Side-chain edits to a minibinder against glutamyl-tRNA amidotransferase

The binder covered a mostly helical surface of glutamyl-tRNA amidotransferase from the Patescibacteria group, where nonpolar side chains lay among charged and polar ones. All structures and effects on binding described here were computed, not measured.

Target sequence: MWRNKIKVDADEALKLGDSEKVGVLRYLISIIDKKALTLPPDLMTEKDELGVLQKELKNKQEAREMFEKGNRVDLVAQQDYEIELLQQYLPKAMEETELEKIVDEVMLGETVFGNIMREVGKIVVGRADGGQVAQMVKAKLS

Starting binder sequence: SRRRRDRDRERAREEARKYQRQAIDLLSEAKEAEKKGDDPGFIMKLKKKAKEFLERYDAAAARA

Structure prediction before any mutation:
Amino acid sequence: MWRNKIKVDADEALKLGDSEKVGVLRYLISIIDKKALTLPPDLMTEKDELGVLQKELKNKQEAREMFEKGNRVDLVAQQDYEIELLQQYLPKAMEETELEKIVDEVMLGETVFGNIMREVGKIVVGRADGGQVAQMVKAKLS
Amino acid sequence: SRRRRDRDRERAREEARKYQRQAIDLLSEAKEAEKKGDDPGFIMKLKKKAKEFLERYDAAAARA
Repeated sequence: MWRNKIKVDADEALKLGDSEKVGVLRYLISIIDKKALTLPPDLMTEKDELGVLQKELKNKQEAREMFEKGNRVDLVAQQDYEIELLQQYLPKAMEETELEKIVDEVMLGETVFGNIMREVGKIVVGRADGGQVAQMVKAKLS
Repeated sequence: SRRRRDRDRERAREEARKYQRQAIDLLSEAKEAEKKGDDPGFIMKLKKKAKEFLERYDAAAARA
């Protein structure tokens, strides 16, 4: 769960005396917990956490645009800092060209669909959609 | 004392972050209301309230 990673990092930031980072990370925890309270006990999933963080990222990016247009350099700088921290907890979607390079490289040594999928999965580690990978591999095998 | 001034500055930074978040929430709500074609008076009230929180942000940031 992303909440657990954020909490560990907030505790570490507290030990280092980084009060700005603590403030941001604890706020991210609070909005995750707020979402969890709208659900029955134990129904909060990683997908729900990801949705909360993605919505918050969108809000911060839009606010950054408004502050930039208003020439509020200080507010832009604060949002850039917070956006950078938040993005560390969001899975980075792998570029299609990067994924294709990985698939091509695996397929030099593997020819069976299941083996190809297993080896690609080890490399991408949740950065690519399994359906997307499967479609790409099937296309290359045909 | 130095410790007291440090704690006062830290509280001011926390307040500034709080006010900025409140302003962002209201601006986001105003943007959604514009997309839905809601009453212009309601949208103006949201934007005015967001500006008030940005003024509070400015005051808190000056103390930080």

In this 64-residue minibinder, the first helix set Gln20, Arg21, Ile24 and Leu27 against target Leu75, Tyr27, Phe67 and Met66, respectively. From the second helix, Leu54 met target Phe67, Tyr57 met target Leu75, and Asp58 formed a salt bridge with target Arg72.

(1) With glutamine in place of Arg17, the mutant was predicted to perform on par with the starting design. The arginine, on the binder's first helix, had formed a salt bridge with target Glu20, whereas glutamine only grazed target Glu20 and Gly23. Binder Leu27 gained contact with target Phe67. The salt bridge appeared dispensable, but the edit was not kept.

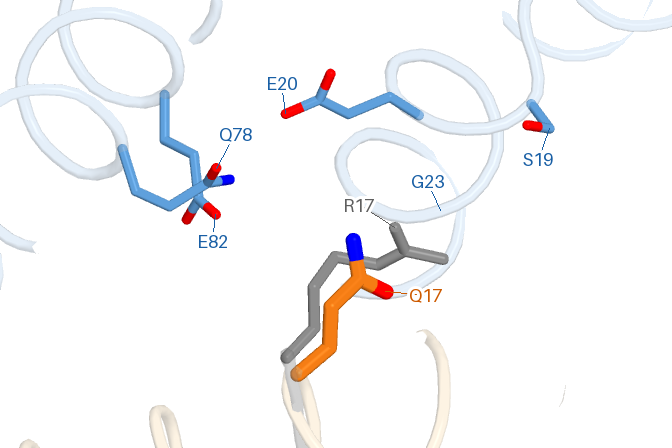
Glutamine (orange) in place of Arg17 (gray), with target residues including Glu20 and Gly23 in blue. These views use one predicted model apiece and draw its polar contacts as dashes; the text follows the consensus of the predictions, so the two can differ.

(2) Binding was modelled for phenylalanine in place of Lys31, and the edit hurt it. The first-helix lysine had both rested against target Glu62 and paired with its charge. The ring lay against target Glu62 and Met66 but could form no salt bridge, suggesting that the added nonpolar contact did not repay the lost charge pair.

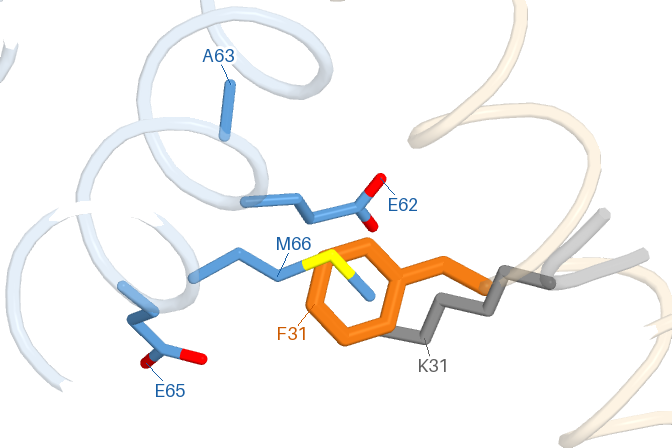
Phenylalanine in place of Lys31, with target Glu62, Glu65 and Met66.

(3) With tyrosine in place of Leu54, affinity was estimated to be far lower than that of the starting design. Leucine had reached from the second helix to target Phe67, and the mutant could not be placed reliably on the target. A larger, hydroxyl-bearing side chain may have fitted this nonpolar spot poorly, although no contacts were available to confirm that.

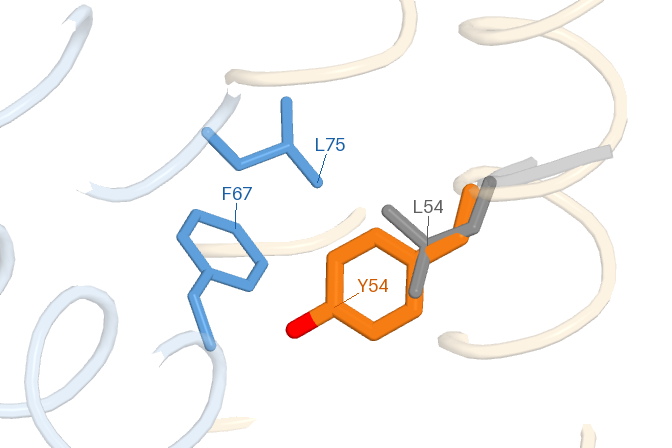
Tyrosine in place of Leu54, with target Phe67 and Leu75.

(4) For aspartate in place of Arg13, phenylalanine in place of Gln20 and tryptophan in place of Asp58, predicted affinity was far lower than at the start. Arg13 had only brushed target Glu20, but Gln20 had hydrogen-bonded to target Gln79, and Asp58 had paired with target Arg72. No dependable arrangement of the complex emerged. Exchanging polar partners for bulky rings was a possible cause, though no single edit could be blamed.

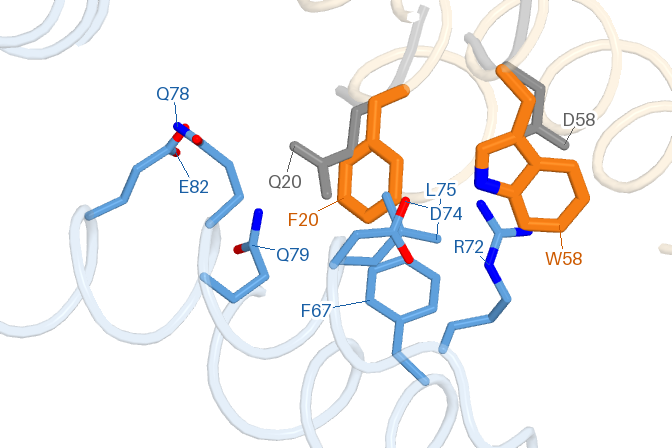
Phenylalanine in place of Gln20 and tryptophan in place of Asp58, overlaid on the earlier design's pose, with target Arg72, Leu75 and Gln79.

(5) The mutant with phenylalanine in place of Tyr57 was predicted to perform worse than the starting design. Either ring at this second-helix position lay against target Leu75. Binder Gln20, however, stopped packing against target Leu75 and Gln78 and hydrogen-bonded to the latter instead. Removing the hydroxyl may have acted indirectly, since the ring's own contacts did not explain the loss.

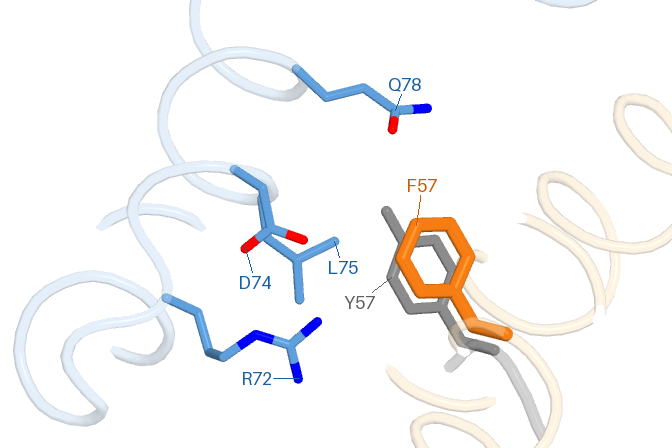
Phenylalanine in place of Tyr57, with target Leu75 and Gln78.

(6) Glutamate in place of Arg17 hurt computed binding. The salt bridge to target Glu20 disappeared, and glutamate found no lasting partner. Polar contacts formed elsewhere, but binder Gln20 again lost its packing against target Leu75 and Gln78. Because neutral glutamine had been tolerated here, a negative charge near target Glu20 was a likelier cause than the missing bridge.

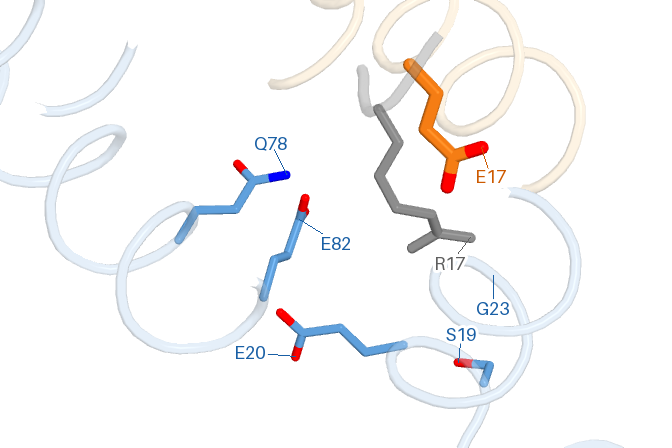
Glutamate in place of Arg17, with target Ser19, Glu20 and Gly23.

(7) With serine in place of Ile24, estimated affinity was close to that of the starting design, which remained the best design so far. Isoleucine had sat against target Ala63 and Phe67, which the small serine scarcely reached. New contacts may have compensated, as binder Leu27 met target Phe67 and binder Ser28 hydrogen-bonded to target Glu62.

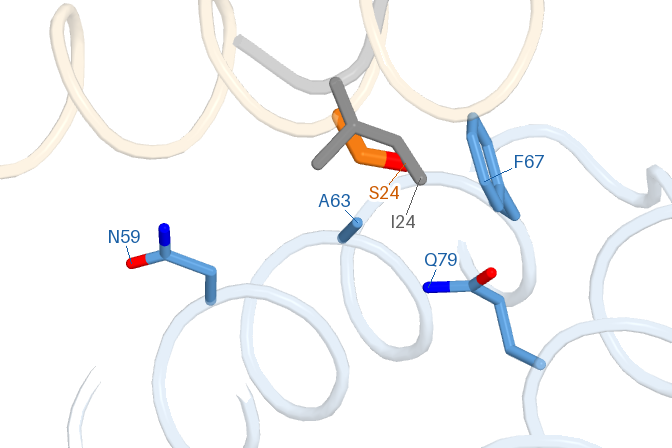
Serine in place of Ile24, with target Ala63, Phe67 and Gln79.

(8) For phenylalanine in place of Ile24, predicted affinity was lower than that of the best design so far. The ring kept contact with target Ala63 but lay toward target Asn59 and Glu62 instead of Phe67, and binder Ser28 lost its hydrogen bond to target Asn59. Taken with the serine result, this suggested that the position tolerated a smaller side chain more readily than a large, rigid one.

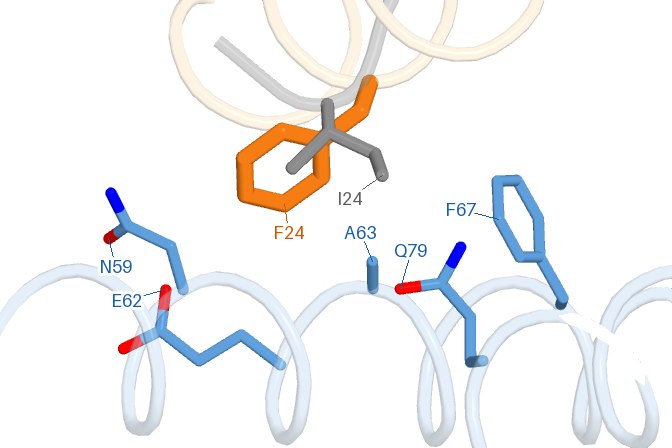
Phenylalanine in place of Ile24, with target Asn59, Glu62, Ala63 and Phe67.

(9) The mutant with aspartate in place of Glu32 was computed to perform about as well as the best design so far. The first-helix glutamate had made only glancing contact with target Lys58, while aspartate formed a salt bridge with target Lys55. Charge pairs at an interface's edge compete with water, which may explain why this one brought no clear gain. The starting sequence was retained.

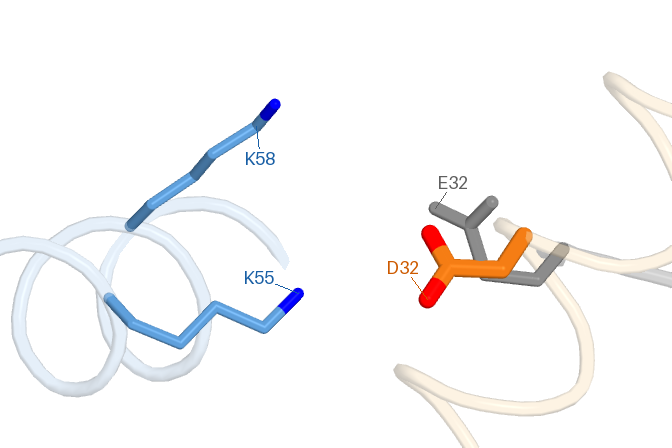
Aspartate in place of Glu32, with target Lys55 and Lys58.

(10) Binding was modelled for leucine in place of Gln20, and the edit helped it. Glutamine had lain against target Leu75 and Gln78 and hydrogen-bonded to target Gln79. Leucine gave up that bond and settled against target Phe67 and Leu75. Covering these hydrophobic side chains with a nonpolar one was probably worth more than the polar contact. This mutant became the best design so far.

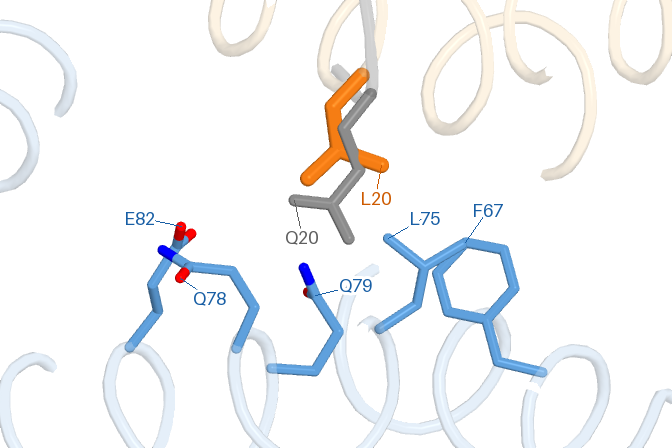
Leucine in place of Gln20, with target Phe67, Leu75, Gln78 and Gln79.

(11) With glutamine in place of Arg17, tyrosine in place of Arg21 and arginine in place of Lys35, affinity was estimated to exceed that of the Leu20 design. Gln17 traded the salt bridge with target Glu20 for packing and a backbone hydrogen bond at target Gly23, a bond Arg21 had been making. Tyr21 kept the contact with target Tyr27 and also touched and hydrogen-bonded to target Glu82. Arg35, like the lysine, lay near positively charged target Lys58, but added a salt bridge to target Glu62. Although Gln17 alone had made little difference earlier, the contributions here could not be separated. All three edits were carried forward.

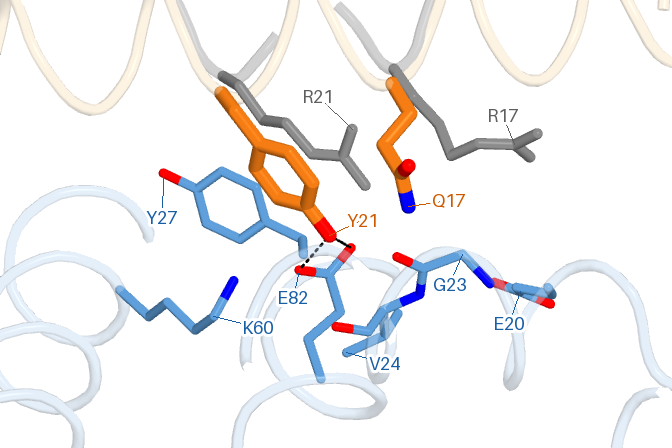
Tyrosine in place of Arg21 and glutamine in place of Arg17, with target Gly23, Tyr27 and Glu82.

(12) For proline in place of Asp25, threonine in place of Leu54 and isoleucine in place of Asp58, predicted affinity fell far below that of the best design so far. Proline removed a negative charge near target Glu56, but it tends to disrupt helices. Thr54 met target Leu75 instead of Phe67, Ile58 could not keep the salt bridge to target Arg72, and binder Ile24 also lost target Phe67. Any of these changes could have contributed.

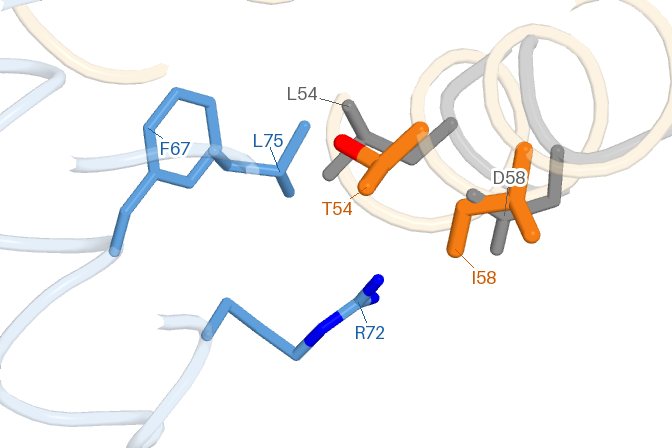
Threonine in place of Leu54 and isoleucine in place of Asp58, with target Phe67, Arg72 and Leu75.

(13) The mutant with leucine in place of Arg13, glutamate in place of Leu27 and methionine in place of Arg35 was predicted to perform far worse than the best design so far. Its position on the target was too uncertain to assign contacts. Arg13 had lacked a stable partner, Leu27 had covered target Met66 and Phe67, and Arg35 had paired with target Glu62. Placing a charge against the hydrophobic pair was a plausible cause, but that edit was not tested alone.

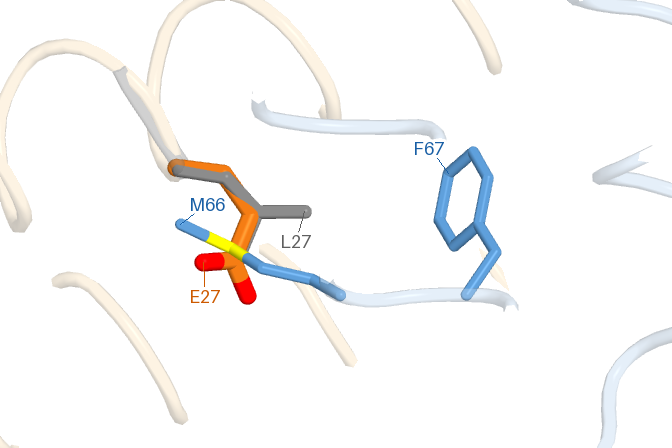
Glutamate in place of Leu27, overlaid on the earlier design's pose, with target Met66 and Phe67.

(14) Together, glutamine in place of Asp25, arginine in place of Lys31 and phenylalanine in place of Leu54 greatly hurt computed binding. Gln25 hardly met the target, and Arg31 gained a salt bridge to target Glu62 while losing target Met66. Phe54 lay against target Met66 and Phe67, but binder Leu20 and Leu27 both lost contact with that target ring, and binder Gln17 lost its hydrogen bond to target Gly23. The added bulk may have displaced neighbouring side chains, though the edits' effects were not separable.

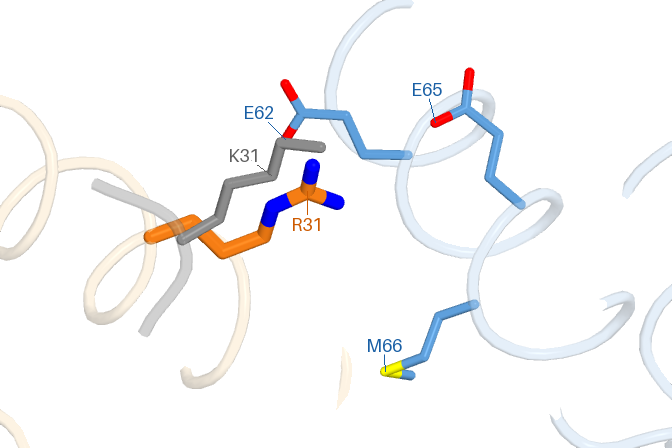
Arginine in place of Lys31, with target Glu62, Glu65 and Met66.

(15) With leucine in place of Ser28, estimated affinity was higher than that of the best design so far. The first-helix serine had touched and hydrogen-bonded to target Asn59, whereas leucine spread across target Asn59, Glu62 and Met66. This broader packing apparently outweighed the lost bond and some packing given up by binder Ile24 and Lys31. Binder Asp25 also no longer lay near the like charge of target Glu56. The edit was kept.

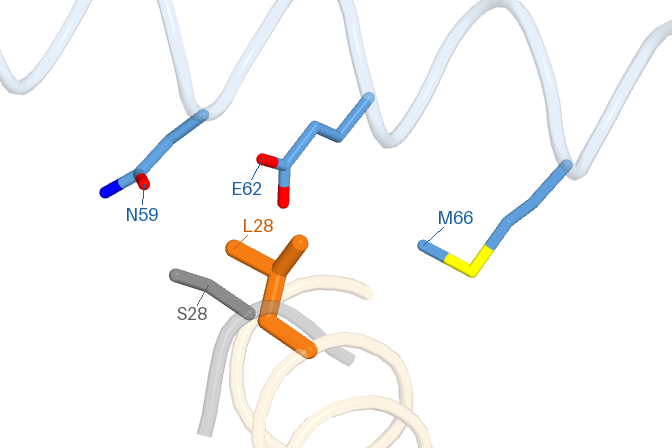
Leucine in place of Ser28, with target Asn59, Glu62 and Met66.

(16) For leucine in place of Arg13, glutamate in place of Tyr21 and methionine in place of Ile24, predicted affinity was far lower than that of the Leu28 design. Leu13 added target Glu20 to its contacts, and Met24 added target Lys60 and Gln79. Glu21 paired with target Lys60 but lost the hydrogen bond to target Glu82 and sat near both that acid and target Glu56. The binder shifted, and its Gln17 left target Gly23. Charge repulsion may have contributed, although no edit was isolated.

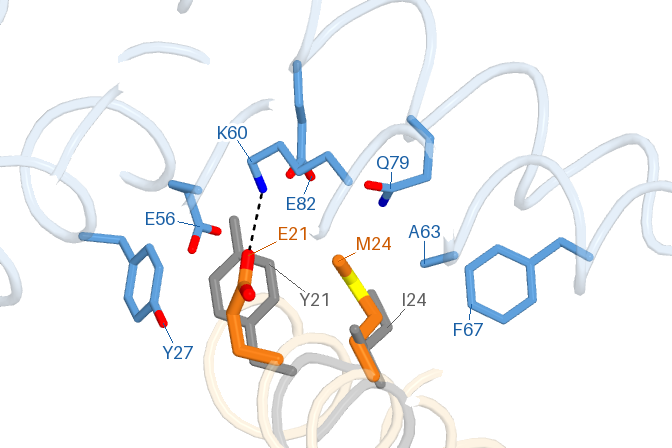
Methionine in place of Ile24 and glutamate in place of Tyr21, with target Glu56, Lys60, Phe67 and Glu82.

The best design overall was mutant 15, which carried Gln17, Leu20, Tyr21, Leu28 and Arg35. It was predicted to bind far better than the starting design, and its interface was modelled with confidence.

Final binder sequence: SRRRRDRDRERAREEAQKYLYQAIDLLLEAKEAERKGDDPGFIMKLKKKAKEFLERYDAAAARA

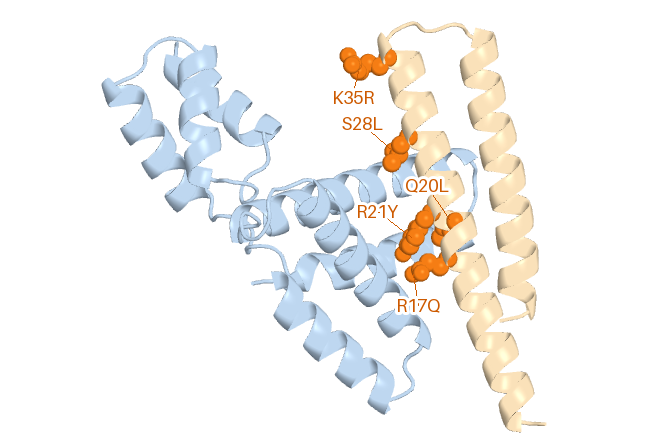
The final complex, with the target pale blue, the binder pale orange and side chains that differ from the start as orange spheres.

Overall, the predictions favored medium-sized aliphatic side chains over the target patch formed by Ala63, Met66, Phe67 and Leu75. Binder Leu20, Ile24, Leu27, Leu28 and Leu54 covered it, and the leucines at positions 20 and 28 each improved predicted binding alone, despite costing a hydrogen bond. Around this core, the favored design placed Tyr21 against target Tyr27 and Glu82, Gln17 at the backbone of target Gly23, and Asp58 opposite target Arg72, although none was shown to help individually. Tyrosine was preferred to phenylalanine at binder position 57, beside target Leu75.

The predictions disfavored phenylalanine at binder positions 24 and 31, glutamate at 17 and especially tyrosine at 54, while tolerating serine at 24. Every mutant that replaced Leu54 fared far worse. Evidence against acids at positions 21 and 27, or proline at 25, came only from combined edits. Gaining or losing a peripheral salt bridge sometimes mattered little, and the clearest predicted gains from single edits came from extending nonpolar cover with leucine.